The target is a bacterial hydrogenase maturation protease.

Target sequence: MKNENRSTPLEPRILIAGLGNLLLMDDGVGVHAVLELQKDPPEGAMVAEVGTAVLNALDLLEWADKVLAIDAMQAGGEPGTVYAFCTEDVDQGGIKASLHELNLISALNFLKHKARPEIVIFGVEPTRIDYGLELTPAVAAALPELTAAARKQVRRWREK

Starting binder: MKIKELLELAKNFSKEEIKEKIKEAAKEVKEEVEGKEEGKEDLEILDTVEEGGFGKLSPEDQFRYMKIKEQINEEQIDALKELLSQ

This is the structural model for those sequences.
Amino acid sequence: MKNENRSTPLEPRILIAGLGNLLLMDDGVGVHAVLELQKDPPEGAMVAEVGTAVLNALDLLEWADKVLAIDAMQAGGEPGTVYAFCTEDVDQGGIKASLHELNLISALNFLKHKARPEIVIFGVEPTRIDYGLELTPAVAAALPELTAAARKQVRRWREK
Amino acid sequence: MKIKELLELAKNFSKEEIKEKIKEAAKEVKEEVEGKEEGKEDLEILDTVEEGGFGKLSPEDQFRYMKIKEQINEEQIDALKELLSQ
């Protein structure tokens, strides 16, 4: 009698995607966050500065089982507030998606395979969206919390 | 995209200088788009999205928007790098 049906769960393929326009101050917070993460990359995750070029990331989106997207989000909170939600919250009209998030969701329709990654979005409330490379002080001050939350999300996915 | 190179070049400039050079780069790329044979169609798609109409676009036009935006972003970054190197 054989006991052969115990398999180790597959390690999920995890992508952290920084979204947003680096050239528009706080709209670039997702890119800044992944630049910080890349200094000491989370174990078990691919980290990518996607920016506004979501179609350049299609191969990564096809590869991933789990995607953490980091973006600016105007949700009525104080600047620097960090939000977490999934794409179902956007689809049901509970949360207003940014254009970058809408582009990401639309890009999923062009994947070669029907299986889509699970997507969690971390949003940061901006102070200012205007020409510039810098983050405002309130949004820059959110980066340690944001990157720590991103690392925690990766650990949660890896420990399932 | 070569974000790290851009950020390194920008260190030699003030925040106000960077803001003005980004505006100049954005203007240069917009003029290039307007000058292309298909530029009016591209601008109509961009205008629709700026008015909040991305979801109203057909799937084909959503894809075209994303291609246009990808190209514009890369061109703006390249133009900004050139301006910062002068």
């Amino acid at each position: 009698m054989k006991n052969e049906n115990r398999s180790t769960p597959l390690e999920p393929r995890i992508l952290i995607a920084g979204l947003g326009n680096l050239l528009l101050m706080d709209d670039g917070v997702g890119v800044h966050a992944v630049l910080e993460l890349q200094k000491d990359p989370p174990e078990g995750a691919m980290v990518a500065e996607v920016g506004t070029a979501v179609l350049n990331a299609l191969d990564l989106l096809e590869w991933a089982d789990k995607v953490l997207a980091i973006d600016a989000m105007q949700a009525g909170g104080e600047p620097g507030t960090v939000y977490a939600f999934c794409t179902e919250d956007v689809d049901q009209g509970g949360i207003k998606a940014s254009l970058h998030e809408l582009n990401l969701i639309s890009a999923l329709n062009f994947l070669k395979h029907k299986a889509r990654p699970e997507i969690v979005i971390f949003g940061v409330e901006p102070t200012r969206i205007d020409y510039g490379l810098e983050l405002t002080p309130a949004v820059a001050a959110a980066l340690p919390e944001l990157t720590a939350a991103a690392r925690k999300q990766v650990r949660r996915w890896r420990e399932k | 995209m070569k974000i790290k190179e851009l950020l390194e070049l920008a260190k030699n400039f003030s925040k106000e200088e960077i803001k003005e050079k980004i505006k100049e780069a954005a203007k240069e790329v917009k003029e290039e788009v307007e000058g292309k044979e298909e530029g009016k169609e591209d601008l109509e798609i961009l205008d629709t999205v700026e008015e909040g109409g991305f979801g109203k676009l057909s799937p084909e036009d959503q894809f075209r928007y994303m291609k246009i935006k990808e190209q514009i972003n890369e061109e703006q970054i390249d133009a900004l790098k050139e301006l910062l190197s002068q």

All structures and effects of sequence changes described here are inferred by computation, not measured.

## Step 1: Glu70Ser+Gln76His

On binder helix 4, Glu70 lies against the target's Ala53 and Asn56, hydrogen-bonding to the latter, while Gln76 grazes target Leu23. If both replacements are introduced, binding is predicted to stay about the same, and the starting design is kept. Ser70 reaches only Ala53, and His76 settles against Leu23. The bond to Asn56 is either dispensable or offset by new contacts.

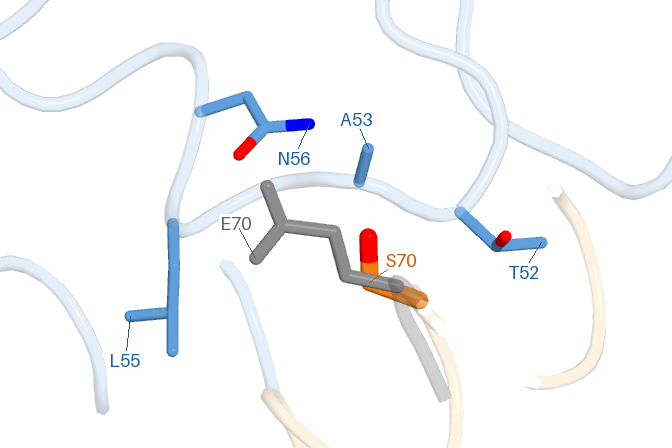
Glu70Ser near target Ala53 and Asn56, with the old side chain gray, the new one orange and target residues blue. Here and below, any dashes link polar atoms that lie close in one sampled model; only those that persist from model to model count as bonds in the text.

## Step 2: Leu6Asp+Phe54Tyr+Ile77Val

Binder Leu6 skims the target's Leu22, Leu23 and Leu133. Phe54, in a loop, covers target Leu99, Leu102, Asn103 and Ser106, and Ile77 rests on target Leu23. According to the prediction, the variant binds far worse than the best design so far. Tyr54 gains hydrogen bonds to Asn103 and Ser106, but Asp6 loses contact and Val77 scarcely reaches Leu23. A charge beside leucines and thinner nonpolar packing may both contribute.

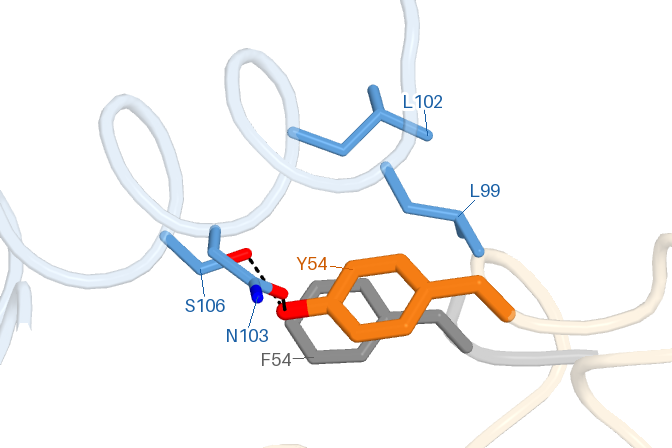
Phe54Tyr with target Leu99, Leu102, Asn103 and Ser106.

## Step 3: Ile22Glu+Lys23Leu

On binder helix 2, Ile22 nestles among the target's Leu23, Tyr131, Gly132 and Leu133, and Lys23 leans on Tyr131. The variant's predicted binding is far weaker than that of the best design so far. The binder's new Leu23 still meets Tyr131, whereas Glu22 lets go of Gly132 and Leu133. A carboxylate is costly to strip of water and probably suits this largely nonpolar site poorly.

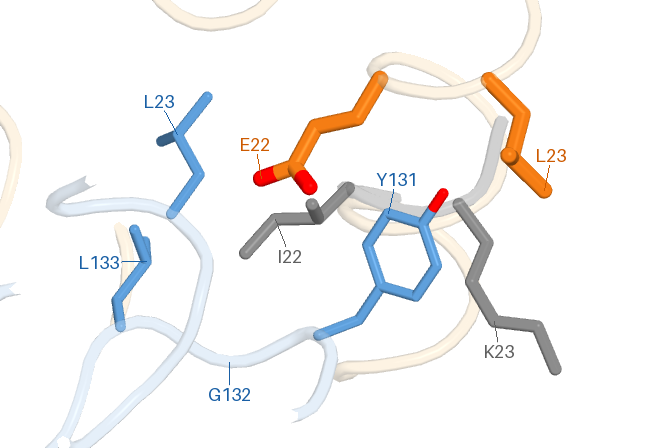
Ile22Glu+Lys23Leu with target Leu23, Tyr131, Gly132 and Leu133.

## Step 4: Phe54Tyr+Phe63Leu

Binder Phe54 covers the target patch around Leu99 and Leu102, and Phe63 touches target Leu55 and Phe110. The predicted consequence is weakened binding. Leu63 keeps both partners. Tyr54 again hydrogen-bonds to Asn103 and Ser106, while binder Met66 slips off target Ser106 and Ala107. The added hydroxyl may disturb neighboring packing more than its bonds repay.

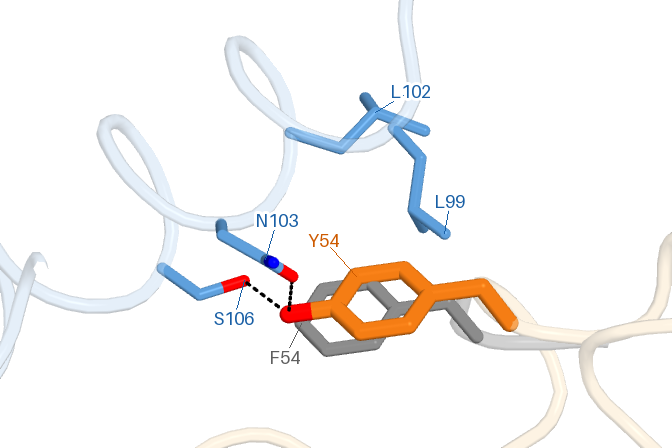
Phe54Tyr beside target Leu99, Leu102, Asn103 and Ser106.

## Step 5: Phe54Arg+Tyr65Glu

The binder's Phe54 and Tyr65 both lie on target Leu99 and Asn103. Against the best design so far, the variant ties on predicted affinity and is not adopted. Neither new side chain holds a steady contact, so these rings are apparently not indispensable. New hydrogen bonds, from binder Glu70 to the target's Val54 backbone and from binder Asn73 to target Asn21, may compensate.

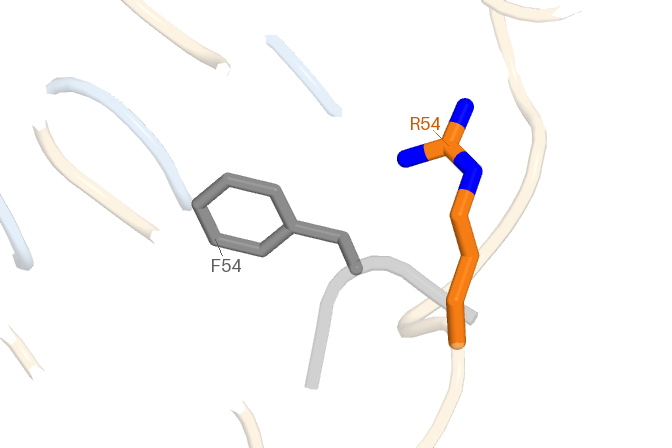
Phe54Arg, with the old binder laid onto the new pose and no target residue near enough to draw.

## Step 6: Ile22Val+Glu70Lys

Binder Ile22 sits between target Leu23 and the Tyr131–Leu133 loop, and Glu70 meets target Ala53 and Asn56. With both replacements, binding is expected to weaken greatly. Lys70 preserves the old contacts, hydrogen bond included, but Val22 loses Gly132 and Leu133, just as glutamate did. Position 22 seems to need isoleucine's reach, although the charge reversal at 70 could also matter.

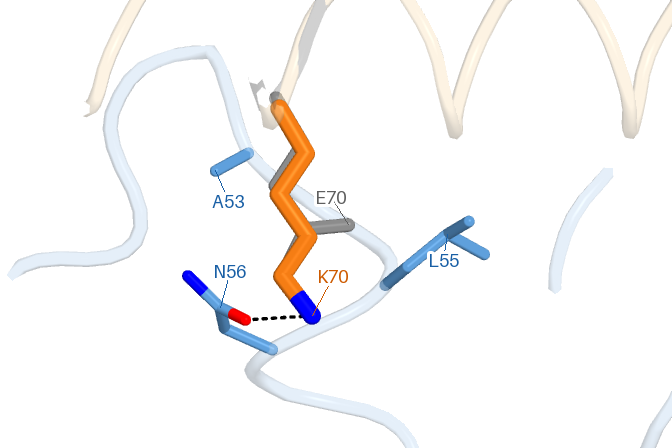
Glu70Lys with target Ala53, Leu55 and Asn56.

## Step 7: Tyr65Phe+Ile77Pro

On binder helix 4, Tyr65 contacts target Leu99 and Asn103, and Ile77 contacts target Leu23. The prediction has this variant binding far worse than the best design so far. No reliable bound arrangement emerges. Proline is the likelier cause, since it lacks the backbone NH that a helix needs, while Tyr65Phe removes only a hydroxyl.

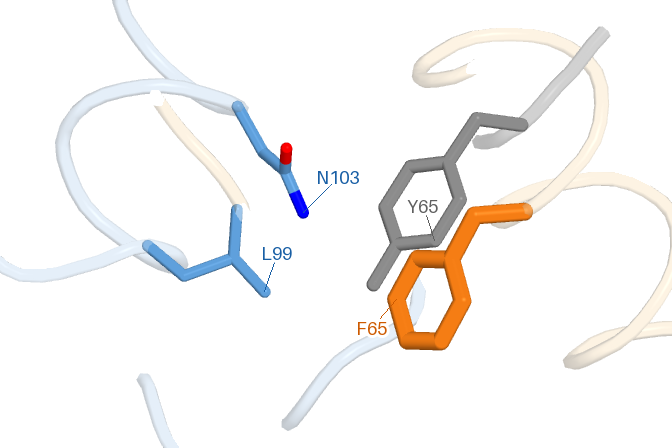
Tyr65Phe near target Leu99 and Asn103, with the variant laid onto the earlier design's pose.

## Step 8: Val49Ala+Met66Gln+Asn73Ser

Binder Val49, on helix 3, touches target Leu99. Met66 spans target Leu55, Asn103, Ser106 and Ala107, and Asn73 hydrogen-bonds to target Thr52. Modelled binding is on par with that of the best design so far, which stays unchanged. Ala49 only brushes Leu99, but binder Glu50 now meets it. Gln66 trades some packing for a hydrogen bond to Ser106, and Ser73 still bonds to Thr52. These exchanges plausibly balance.

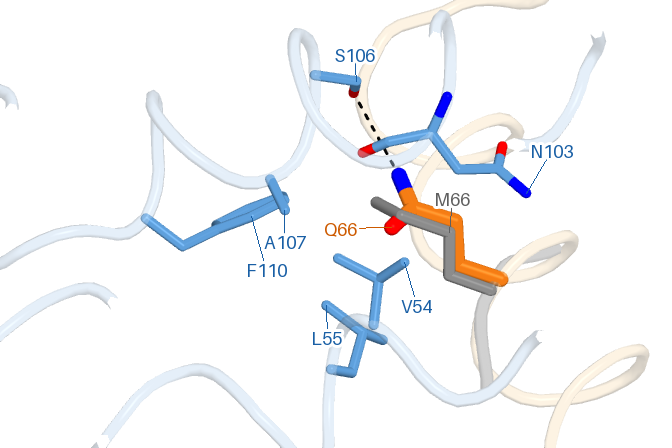
Met66Gln with target Leu55, Asn103, Ser106 and Ala107.

## Step 9: Ile3Thr+Ile18Val+Phe63Leu

Binder Ile3, on helix 1, lies against the target's Leu22 and Glu49. Ile18 touches target Leu133, and Phe63 touches target Leu55 and Phe110. The computed consequence is strengthened binding, and all three replacements are carried forward. Each new residue keeps its partners, and Thr3 adds a hydrogen bond to Glu49. Threonine can offer a methyl to the leucine and a hydroxyl to the carboxylate, a plausible source of the gain, though its share is not isolated.

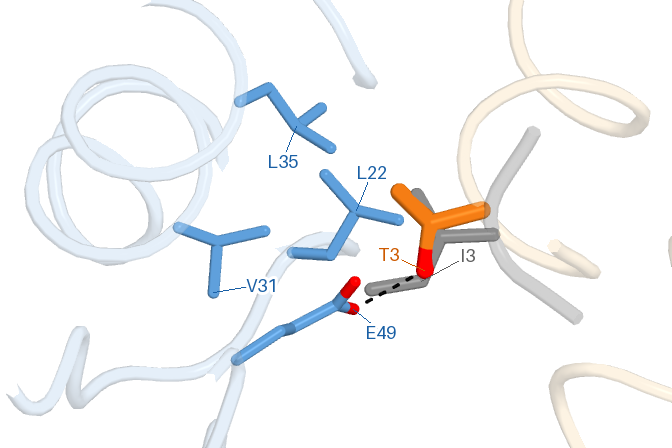
Ile3Thr with target Leu22, Val31, Leu35 and Glu49.

## Step 10: Val49Leu+Tyr65Thr+Lys69Arg

Binder Val49 and Tyr65 rest on target Leu99, while Lys69 grazes target Thr52. In predicted affinity, the variant draws level with the best design so far and is set aside. Leu49 hardly meets Leu99 and Thr65 loses contact, but Arg69 lies along Leu99 and hydrogen-bonds to target His100 and Asn103. Its long chain and polar tip may stand in for the tyrosine.

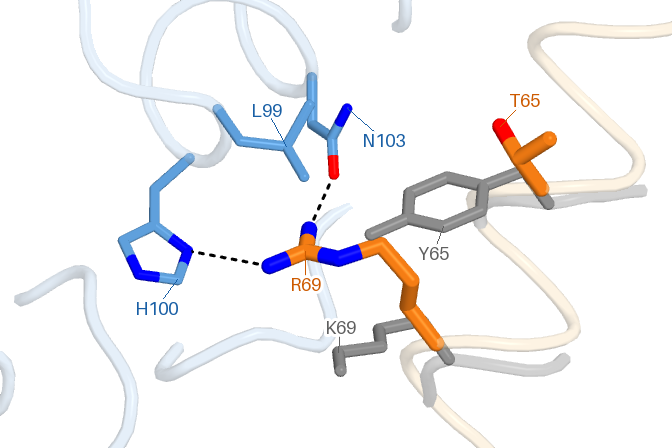
Lys69Arg+Tyr65Thr with target Leu99, His100 and Asn103.

## Step 11: Thr3Tyr+Leu7Asn+Leu63Asn

Binder Thr3 touches target Leu22 and bonds to target Glu49. Leu7 contacts target His32 and Leu133, and Leu63 contacts target Leu55 and Phe110. If these replacements are made, binding is predicted to weaken. Tyr3 leaves its partners for target His32, Leu35 and Leu133, Asn7 loses contact, and Asn63 retains only Phe110. The lost hydrogen bond and the polar amides in place of leucines could each be responsible.

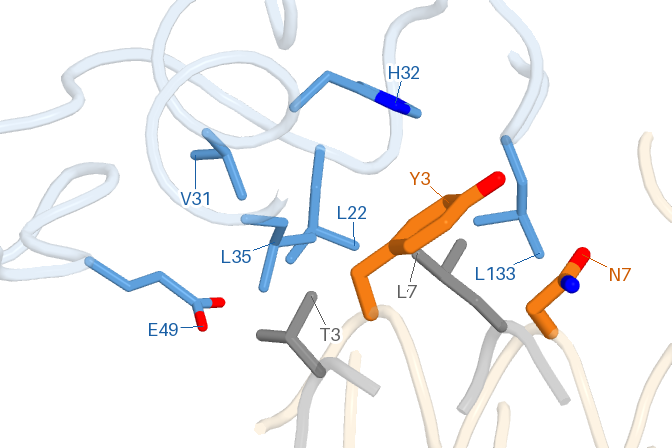
Thr3Tyr+Leu7Asn with target Leu22, His32, Leu35, Glu49 and Leu133.

## Step 12: Val49Ala+Asn73Val

Binder Val49 touches target Leu99, and Asn73 both touches and hydrogen-bonds to target Thr52. According to the prediction, the variant binds better than the best design so far, and both replacements are kept. Ala49 again yields Leu99 to binder Glu50. Val73 stays against Thr52 without a hydrogen bond, and binder Glu70 loses its bond to target Asn56. The contacts do not readily explain the gain, though valine may suit threonine's methyl group and alanine may steady helix 3.

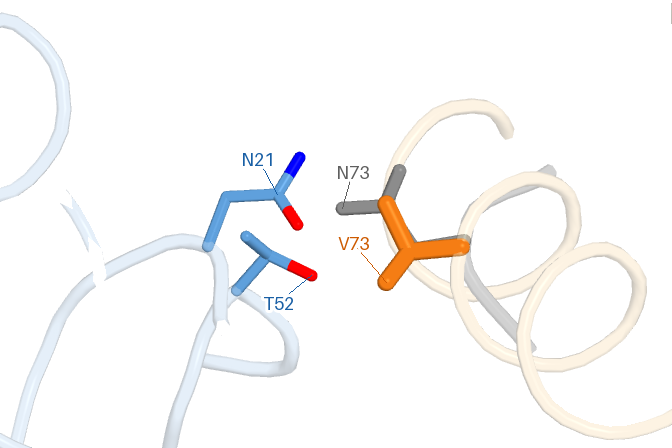
Asn73Val with target Asn21 and Thr52.

## Step 13: Glu41Ile+Glu70Gln

Binder Glu41 has no lasting target contact, and Glu70 now touches only target Ala53. The variant's computed binding matches that of the best design so far, so neither replacement is retained. Ile41 stays clear of the target, while Gln70 restores the hydrogen bond to target Asn56. As step 1 suggested, that bond seems to count for little.

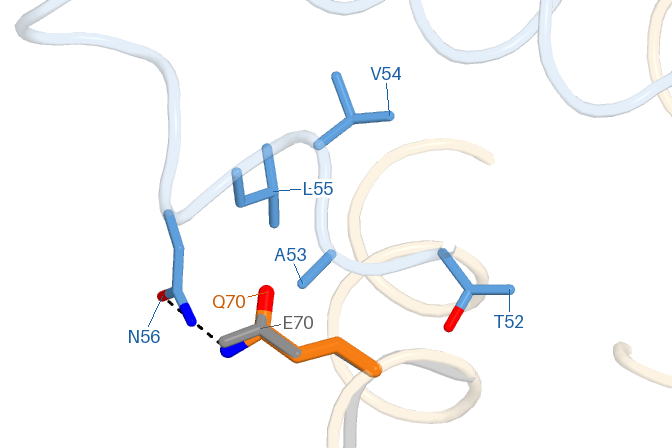
Glu70Gln with target Ala53 and Asn56.

## Step 14: Ala26Val+Gln62Lys

Binder Ala26 touches target Tyr131, and Gln62 hydrogen-bonds to target Ser106. The expected consequence is preserved binding, and the best design so far stands. Val26 keeps Tyr131 without finding new partners, and Lys62 only skims Ser106. The lost bond may be minor, or offset by a new one from binder Glu70 to the target's Leu55 backbone.

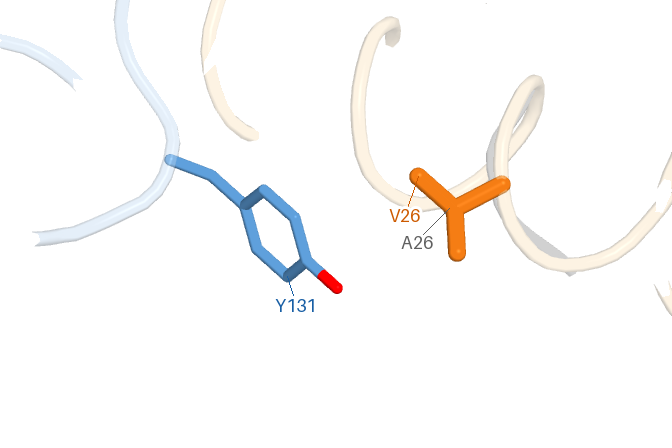
Ala26Val beside target Tyr131.

## Step 15: Phe54Tyr+Tyr65Asn

Binder Phe54 and Tyr65 share target Leu99 and Asn103, with Phe54 also reaching Leu102 and Ser106. Against the best design so far, the variant loses on predicted affinity. Tyr54 keeps only Leu102, Asn65 makes no steady contact, and binder Glu50 leaves Leu99. Step 5 gave up similar contacts without penalty, so lost packing alone is an incomplete explanation. Tyrosine at 54 may itself fit poorly.

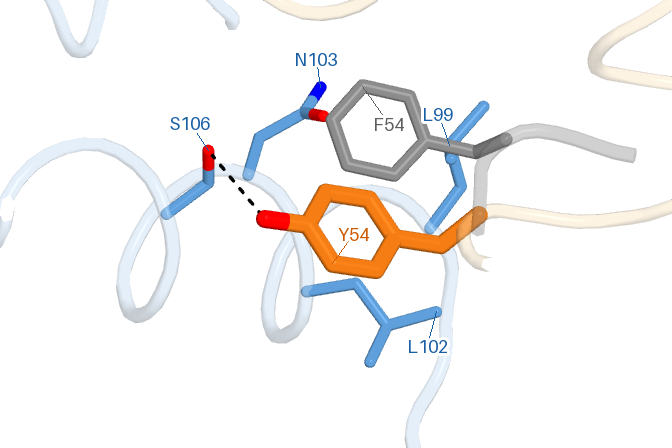
Phe54Tyr near target Leu99, Leu102, Asn103 and Ser106.

## Step 16: Ala49Asp+Ile77Leu

Binder Ala49 grazes target Leu99, and Ile77 rests on target Leu23. With this pair introduced, binding is predicted to weaken sharply. No dependable complex is found, so there are no contacts to explain the loss. Aspartate is a poor helix former and would bring charge near a leucine, while position 77 may require isoleucine's particular branching.

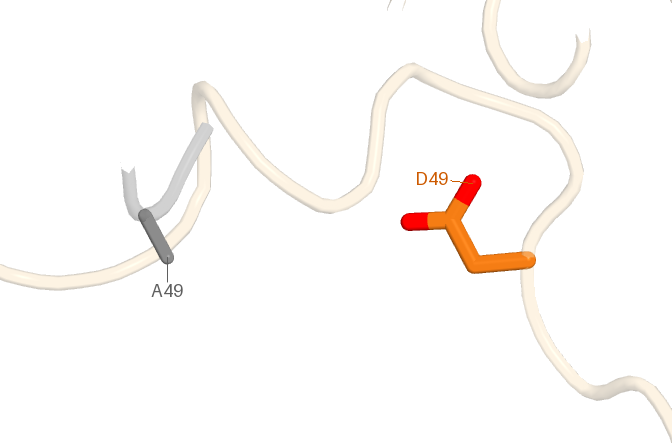
Ala49Asp, with the variant laid onto the earlier design's pose and no target residue near enough to draw.

## Step 17: Ala49Glu+Phe54Asn

Binder Ala49 borders target Leu99, and Phe54 covers that residue along with Leu102, Asn103 and Ser106. The variant is predicted to bind far worse than the best design so far. Neither new residue holds the target, and the binder shifts, losing contacts as distant as target Leu35 and Tyr131. Since Phe54 proved replaceable in step 5, suspicion falls partly on a second acidic residue at binder position 49.

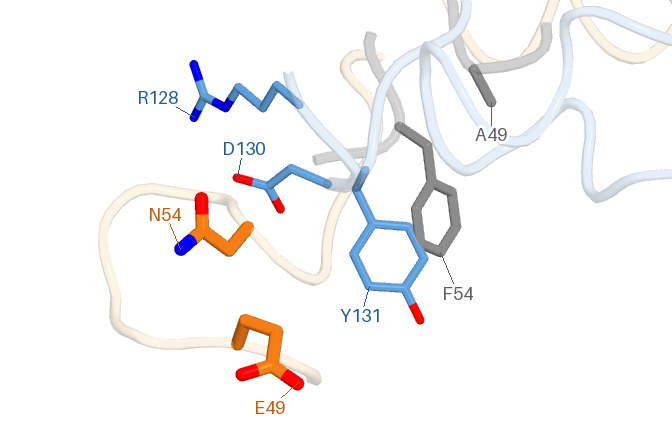
Phe54Asn+Ala49Glu near target Arg128, Asp130 and Tyr131, with the old binder laid onto the new pose.

## Step 18: Met1Ile+Lys23Ala

Binder Met1 has no steady target contact, and Lys23 leans on target Tyr131. Predicted binding is on par with that of the best design so far, and the pair is not adopted. Ile1 remains free, and binder Ala23 still touches Tyr131. Lysine's length and charge thus appear unnecessary, which points further toward Ile22Glu as the trouble in step 3.

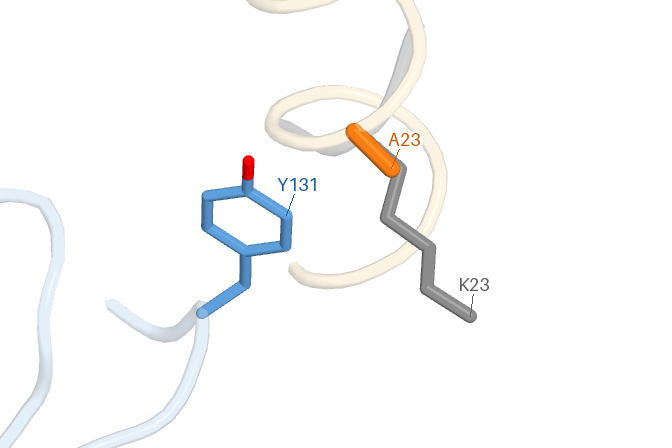
Lys23Ala beside target Tyr131.

## What the target asks of a binder

The best design overall comes from step 12. It carries Ile3Thr+Ile18Val+Val49Ala+Phe63Leu+Asn73Val and is predicted to bind better than the starting design, with a confidently modelled interface.

Final binder: MKTKELLELAKNFSKEEVKEKIKEAAKEVKEEVEGKEEGKEDLEILDTAEEGGFGKLSPEDQLRYMKIKEQIVEEQIDALKELLSQ

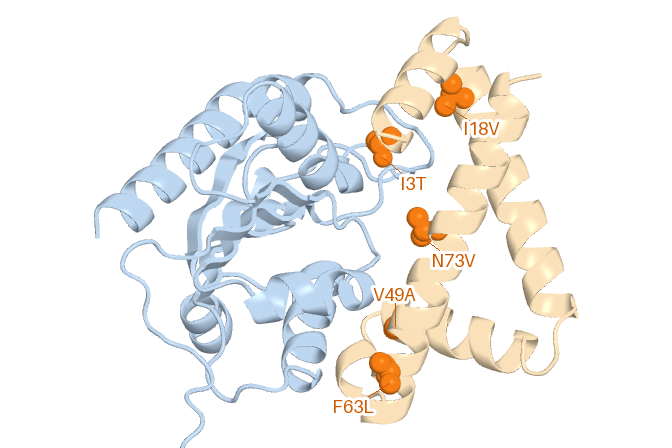
The final complex, with the target pale blue, the binder pale orange and side chains that differ from the start as orange spheres.

The predictions favor close nonpolar packing around the target's Leu23 and Tyr131–Leu133 loop. Isoleucine at binder positions 22 and 77 appears central: every variant altering either fares far worse, although each carries other replacements too. The binder's Leu6, Leu7 and Val18 add cover on Leu133, and its Lys19 forms a salt bridge with target Asp130.

Elsewhere, the favored binder has a small hydrogen-bond donor at 3 for target Glu49, a nonpolar side chain at 63 for target Leu55 and Phe110, valine at 73 against target Thr52, and alanine at 49. Binder positions 23, 26, 62, 65, 66 and 70 tolerate at least some change.

The predictions argue against shortening or charging binder residue 22, proline in helix 4, acidic residues at 49, tyrosine at 54, and polar replacements for the interface leucines. Extra hydrogen bonds alone do not reliably improve predicted binding.